Scientist: The target is a bacterial DUF1330 domain-containing protein: MDTFFWREAAPGFHYPPMPAYIIARVQVRDWERYREYTKRTPAAIEKFGGRFIVRGGETITLEGPTEPDRLVIIEFPSLDEAKAFYHSEEYSEAKKFREGAATGQFLAVEGWSG

The starting design is an antibody Fv: VH: QVQLQESGPGLVKPSETLSLTCTVSGFSVSDHSLHWVRQAPGKGLEWLGVITNKRDILYNTPFTSRLTISVDTSKNQFSLKLSSVTAADTAVYYCARGANYSLGHWGQGTLVTVSS VL: EIVLTQSPDFQSVTPKEKVTITCRASQSIMTYVHWYQQKPDQSPKLLIKHTSILQSGIPSRFSGSGSGTDFTLTINSLEAEDAATYYCQQSDFDFFTFGQGTKLEIK

How does it sit?

Colleague: Every structure and outcome here comes from a computer model, and none is measured. Numbering runs sequentially along each chain. The heavy-chain loops meet the target's Arg55 to Thr59 stretch, plus Trp31, Glu67 and Arg70. The light-chain loops cover the helical face around target Thr38 and also reach Arg55 and Arg70.

Scientist: The first step changes heavy-chain serine 33 to histidine and glycine 98 to alanine. The serine hydrogen-bonds to target Glu58, which the glycine grazes.

Colleague: The pair ranks about level, so the starting design remains the parent, the best so far. His33 keeps a backbone hydrogen bond to target Glu58 and adds one to Gly56's backbone.

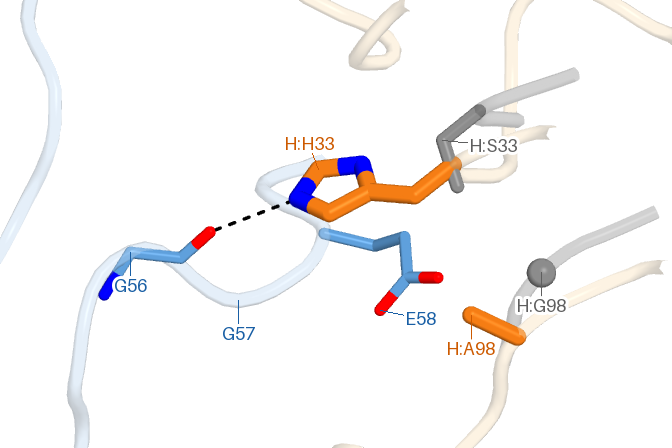
Heavy-chain serine 33 to histidine and glycine 98 to alanine, with old side chains gray, new ones orange, and target Gly56, Gly57 and Glu58 blue. Here and below, any dashes link polar atoms that lie close in one sampled model; some don't hold up in repeat predictions, and the text doesn't count them.

Scientist: What about heavy-chain isoleucine 57 to lysine, where there is no consistent target contact?

Colleague: Predicted affinity holds steady, and the parent stays. Lysine finds no partner either.

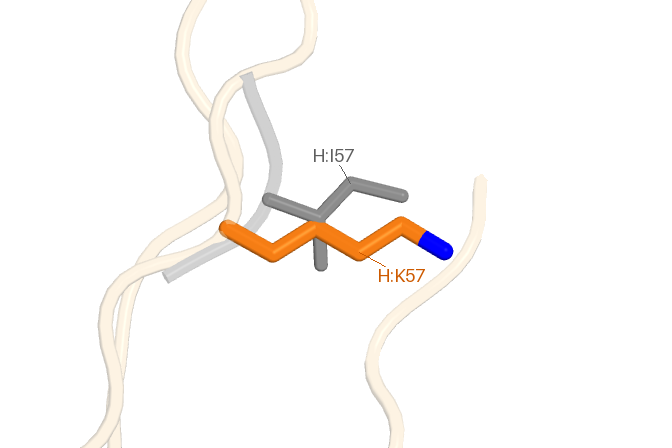
Heavy-chain isoleucine 57 to lysine, with no target residue near enough to draw.

Scientist: And heavy-chain serine 33 to proline with aspartate 56 to leucine? The serine bonds to target Glu58, and the aspartate forms a salt bridge with Arg70.

Colleague: That ranks lower, and the binder cannot be placed reliably. Losing either polar interaction could be responsible.

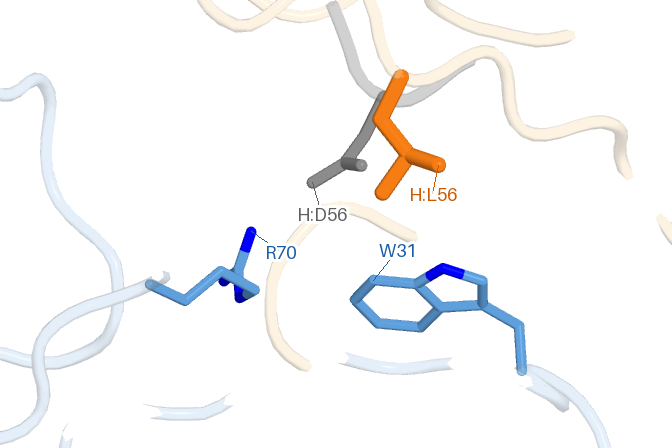
Heavy-chain aspartate 56 to leucine, beside target Trp31 and Arg70.

Scientist: Next come heavy-chain leucine 58 to isoleucine and tyrosine 101 to glutamate. The leucine rests on target Trp31, the tyrosine against Arg55 and Gly57.

Colleague: Predicted affinity rises sharply, and this becomes the parent. Ile58 still meets target Trp31, while Glu101 forms a salt bridge with Arg55. Light-chain Tyr32 and Ser91 also engage that arginine, although heavy-chain Ser33 loses its hydrogen bonds. Charge pairing plausibly helps, but this step doesn't separate the mutations.

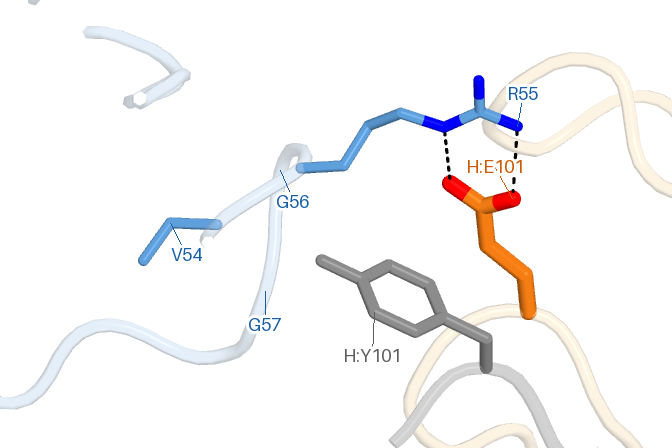
Heavy-chain tyrosine 101 to glutamate, beside target Val54 through Gly57.

Scientist: What of heavy-chain glutamate 101 to glutamine with light-chain aspartate 92 to threonine? The glutamate pairs with target Arg55, and the aspartate hydrogen-bonds to Thr38.

Colleague: The modelled interaction gets weaker. Gln101 bonds to the target backbone at Arg55 and Gly56, and Thr92 simply rests against target Thr38. Removing negative charge near the arginine is a likely cost.

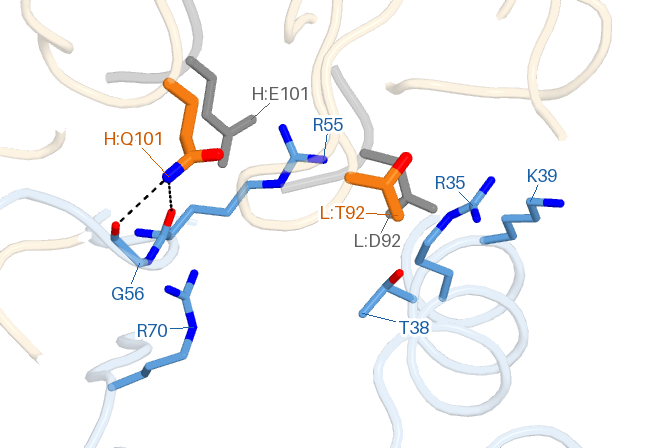
Light-chain aspartate 92 to threonine and heavy-chain glutamate 101 to glutamine, near target Thr38, Arg55 and Gly56.

Scientist: Heavy-chain Asn100 only brushes target Gly57. How does asparagine 100 to valine fare?

Colleague: It ranks lower. Valine skims target Arg55, Gly57 and Glu58, and the contacts don't explain the drop.

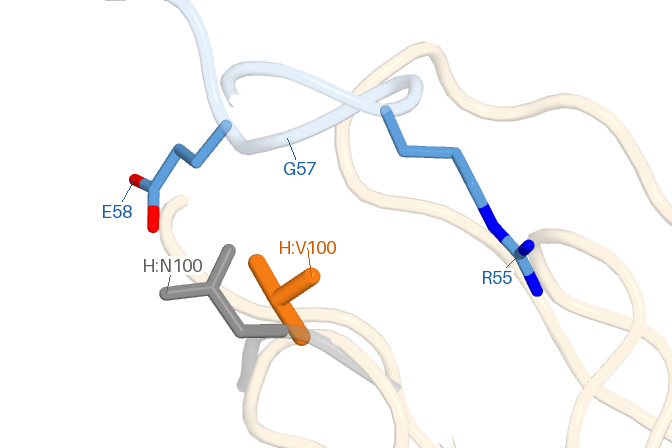
Heavy-chain asparagine 100 to valine, near target Arg55, Gly57 and Glu58.

Scientist: Consider light-chain aspartate 92 to threonine with phenylalanine 93 to glutamine. The aspartate bonds to target Thr38, and the ring lies against Thr38, Phe52 and Arg55.

Colleague: Predicted affinity falls steeply, with no dependable binding arrangement. Losing the ring's packing may compound the loss of the acid.

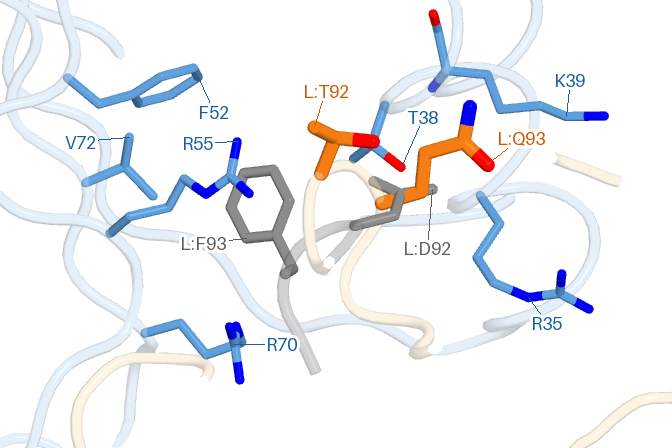
Light-chain phenylalanine 93 to glutamine and aspartate 92 to threonine, overlaid on the parent's pose near target Thr38, Phe52 and Arg55.

Scientist: At that same ring, what about light-chain phenylalanine 93 to tyrosine?

Colleague: It is predicted to be tolerated, without displacing the parent. Tyrosine still covers target Thr38 and Arg55, probably because the aromatic shape survives.

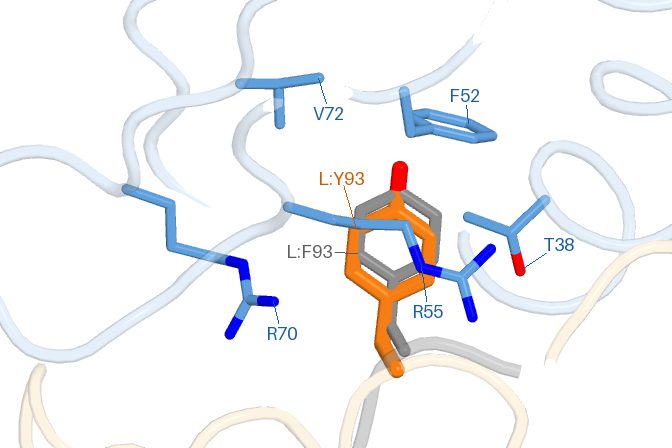
Light-chain phenylalanine 93 to tyrosine, near target Thr38, Phe52 and Arg55.

Scientist: Now take heavy-chain aspartate 31 to tyrosine and light-chain aspartate 92 to isoleucine. The former sits near the like charge of target Glu58, and the latter bonds to Thr38.

Colleague: This is expected to be a weaker binder. Tyr31 grazes target Glu58, while Ile92 meets target Pro42 and makes a backbone hydrogen bond to Arg55. Heavy-chain Glu101 loses its salt bridge, which may outweigh any relief of repulsion.

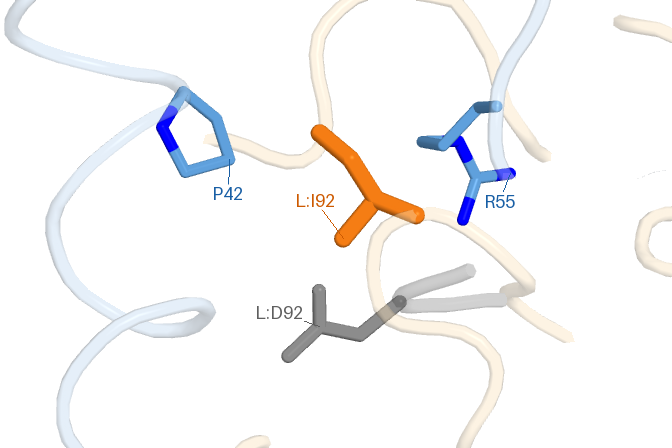
Light-chain aspartate 92 to isoleucine, with the parent overlaid on the new pose near target Pro42 and Arg55.

Scientist: And heavy-chain glutamate 101 to tyrosine with light-chain tyrosine 32 to aspartate? Both old residues engage target Arg55, and the tyrosine also meets Phe52.

Colleague: The pair ranks lower. Tyr101 bonds to the target backbone at Arg55 and Gly57, while Asp32 makes no lasting contact. Light-chain Asp92 picks up a salt bridge to the arginine, apparently too little compensation.

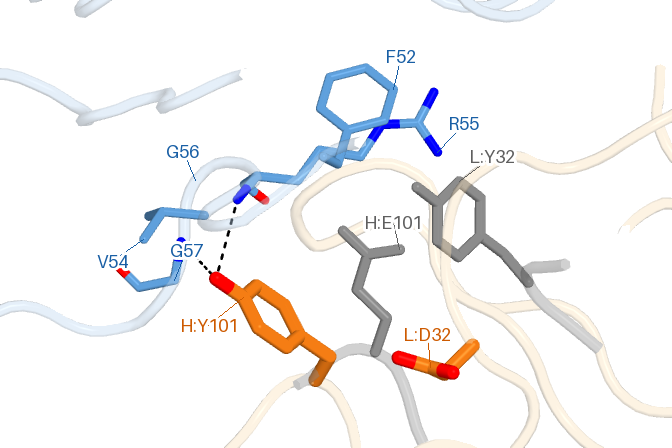
Heavy-chain glutamate 101 to tyrosine and light-chain tyrosine 32 to aspartate, near target Phe52, Arg55 and Gly57.

Scientist: What does heavy-chain glutamate 101 to glycine do alone, at the bridge to target Arg55?

Colleague: It is predicted to be severely damaging, and the binder's placement becomes uncertain. This isolates the glutamate's importance, probably through its charge, though glycine may also loosen the loop.

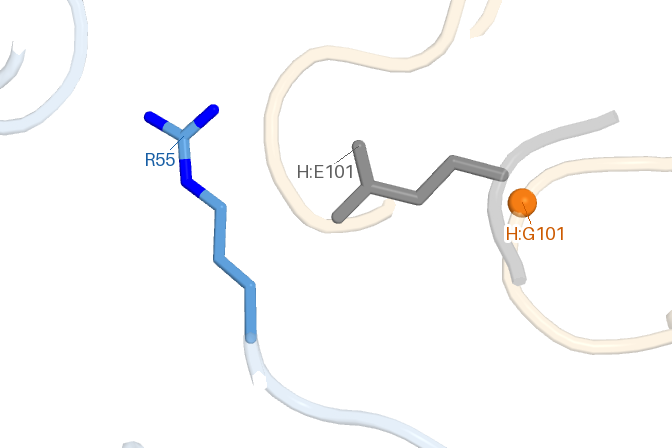
Heavy-chain glutamate 101 to glycine, beside target Arg55.

Scientist: Suppose heavy-chain glutamate 101 to glycine comes with light-chain phenylalanine 95 to tyrosine, where the old ring leans on target Arg35.

Colleague: Predicted affinity falls against the parent. Tyr95 keeps that contact, and Gly101 has no steady partner. Light-chain Asp92 pairs with target Arg55, perhaps cushioning the loss.

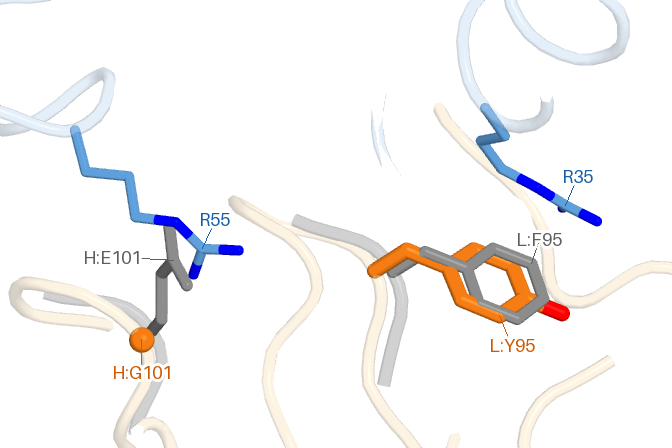
Light-chain phenylalanine 95 to tyrosine and heavy-chain glutamate 101 to glycine, with target Arg35 and Arg55.

Scientist: How about light-chain aspartate 92 to serine alone, at the hydrogen bond to target Thr38?

Colleague: The modelled interaction weakens. Serine scarcely reaches target Thr38 and Arg55. An acid seems better suited here, accepting a hydrogen bond in positively charged surroundings.

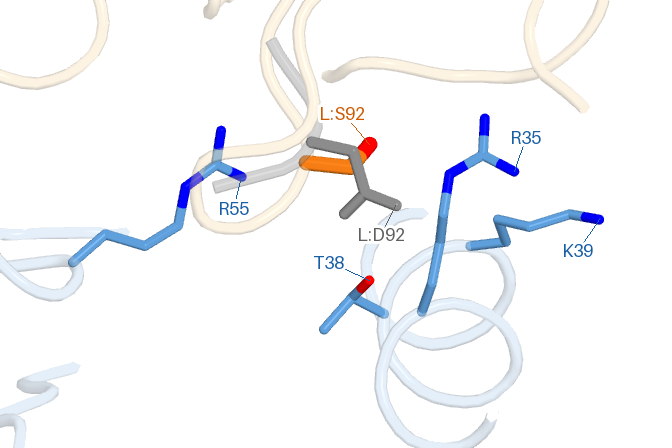
Light-chain aspartate 92 to serine, among target Arg35, Thr38, Lys39 and Arg55.

Scientist: And light-chain phenylalanine 93 to leucine, where the ring meets target Thr38, Phe52 and Arg55?

Colleague: It ranks lower. Leucine touches target Trp31, Tyr34, Thr38 and Arg55, but light-chain Asp94 loses its salt bridge to target Arg70. Hydrophobicity alone seems insufficient; a flat ring may position this loop better.

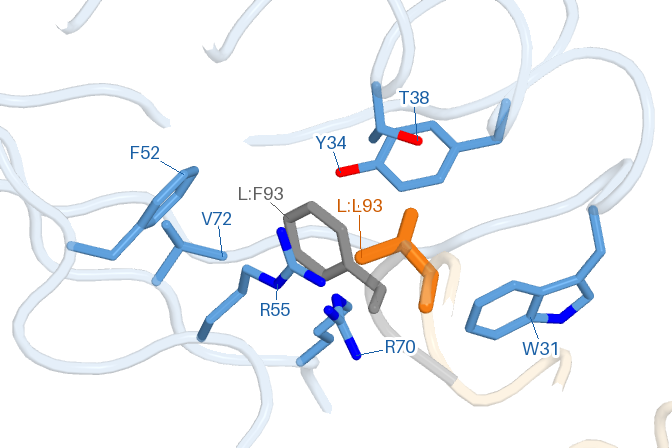
Light-chain phenylalanine 93 to leucine, among target Trp31, Tyr34, Thr38, Arg55 and Arg70.

Scientist: Heavy-chain Ser33 has no consistent contact in this parent. What does serine 33 to histidine do?

Colleague: It is predicted to be advantageous and is carried forward. His33 lies against target Glu58, makes a backbone hydrogen bond to it, and bonds to Gly56's backbone. Heavy-chain Lys54 also gains a hold on target Thr59. The longer polar side chain probably spans a gap. The starting serine already bonds to this loop, which may explain the first step's level result.

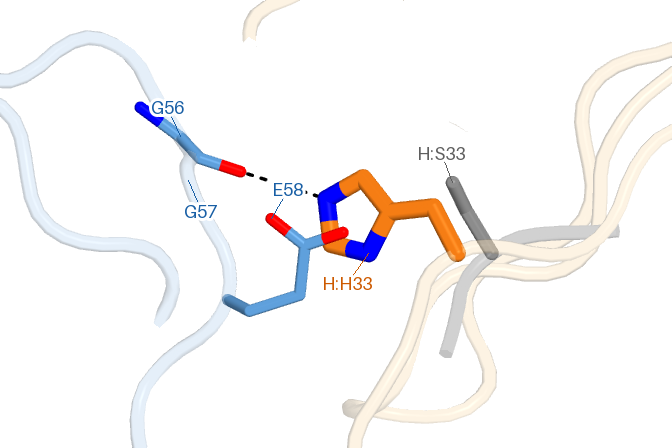
Heavy-chain serine 33 to histidine, beside target Gly56, Gly57 and Glu58.

Scientist: What about heavy-chain isoleucine 57 to lysine with glycine 98 to alanine? The old residues graze target Trp31 and Glu58, respectively.

Colleague: The pair ranks higher and becomes the parent. Both contacts stay marginal, and light-chain Asp92 settles against target Thr38, which hardly explains the gain. Neither mutation's earlier appearance brings an improvement, so the combination or the background may matter.

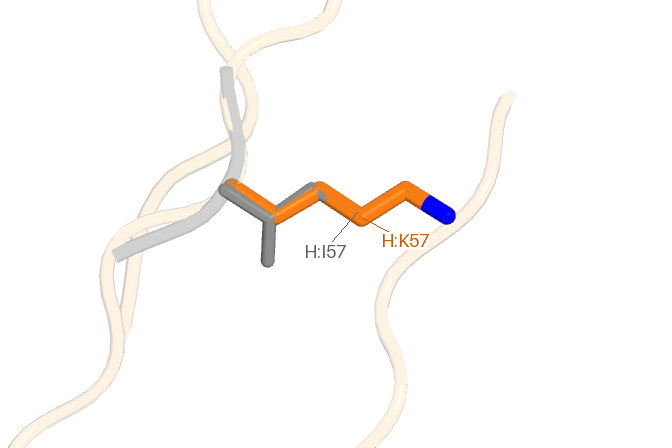
Heavy-chain isoleucine 57 to lysine, with no target residue close enough to show.

Scientist: And light-chain phenylalanine 96 to tyrosine, where the ring has no regular target partner?

Colleague: Predicted affinity is essentially unchanged, and the parent stays. The added hydroxyl finds no lasting contact.

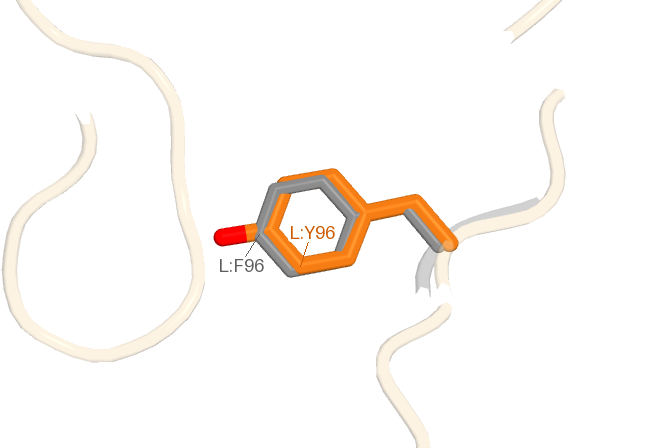
Light-chain phenylalanine 96 to tyrosine, with no target residue within drawing range.

Scientist: How do heavy-chain aspartate 31 to leucine and lysine 54 to leucine fare? The aspartate touches target Ile60, and the lysine bonds to the backbone of Thr59 and Glu67.

Colleague: They are predicted to be tolerated but aren't kept. The leucines rest on target Ile60 and Thr59, respectively, so nonpolar contact may offset the lost hydrogen bonds.

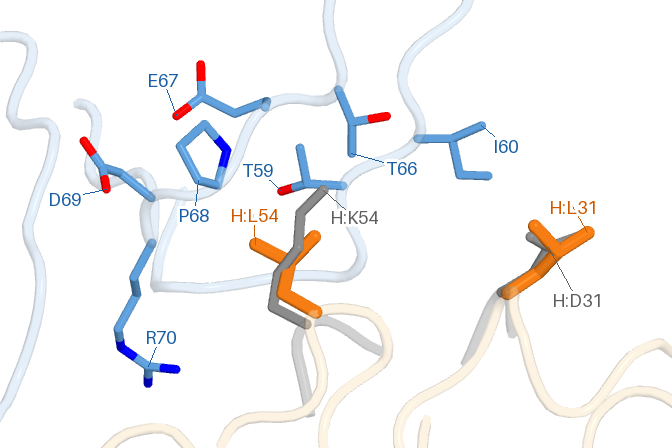
Heavy-chain lysine 54 to leucine and aspartate 31 to leucine, near target Thr59, Ile60 and Glu67.

Scientist: Which design ranks highest overall?

Colleague: This one: VH: QVQLQESGPGLVKPSETLSLTCTVSGFSVSDHHLHWVRQAPGKGLEWLGVITNKRDKIYNTPFTSRLTISVDTSKNQFSLKLSSVTAADTAVYYCARAANESLGHWGQGTLVTVSS VL: EIVLTQSPDFQSVTPKEKVTITCRASQSIMTYVHWYQQKPDQSPKLLIKHTSILQSGIPSRFSGSGSGTDFTLTINSLEAEDAATYYCQQSDFDFFTFGQGTKLEIK

It carries heavy-chain His33, Lys57, Ile58, Ala98 and Glu101, with the light chain unchanged. It is expected to be a much stronger binder than the start, with moderate confidence in its modelled interface.

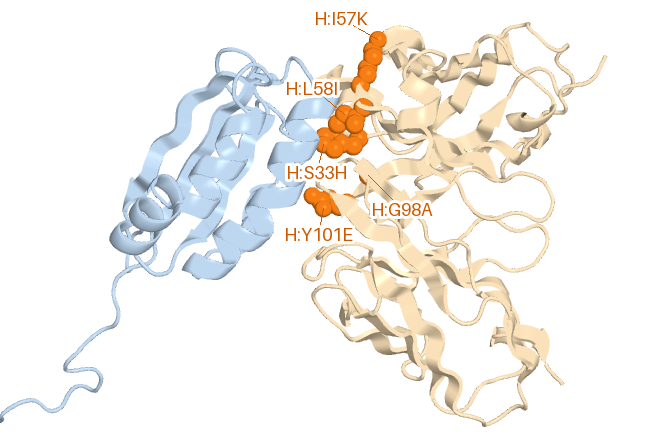
The final complex, with the target pale blue, the binder pale orange and the mutated side chains as orange spheres.

Scientist: So what does this target want from a binder?

Colleague: The predictions favor surrounding target Arg55 with an acid at heavy-chain 101 and an aromatic ring at light-chain 93, alongside light-chain Tyr32. They also favor aspartate at light-chain 92 for target Thr38 and, in this background, histidine at heavy-chain 33 for the target's Gly56 to Glu58 loop. Supporting contacts include light-chain Asp94 with target Arg70, light-chain Phe95 with target Arg35, and heavy-chain Ile58 with target Trp31. Heavy-chain 31 and 54 and light-chain 96 appear more forgiving. The predictions argue against removing the acid at heavy-chain 101 or light-chain 92, giving up the ring at light-chain 93, or placing valine at heavy-chain 100.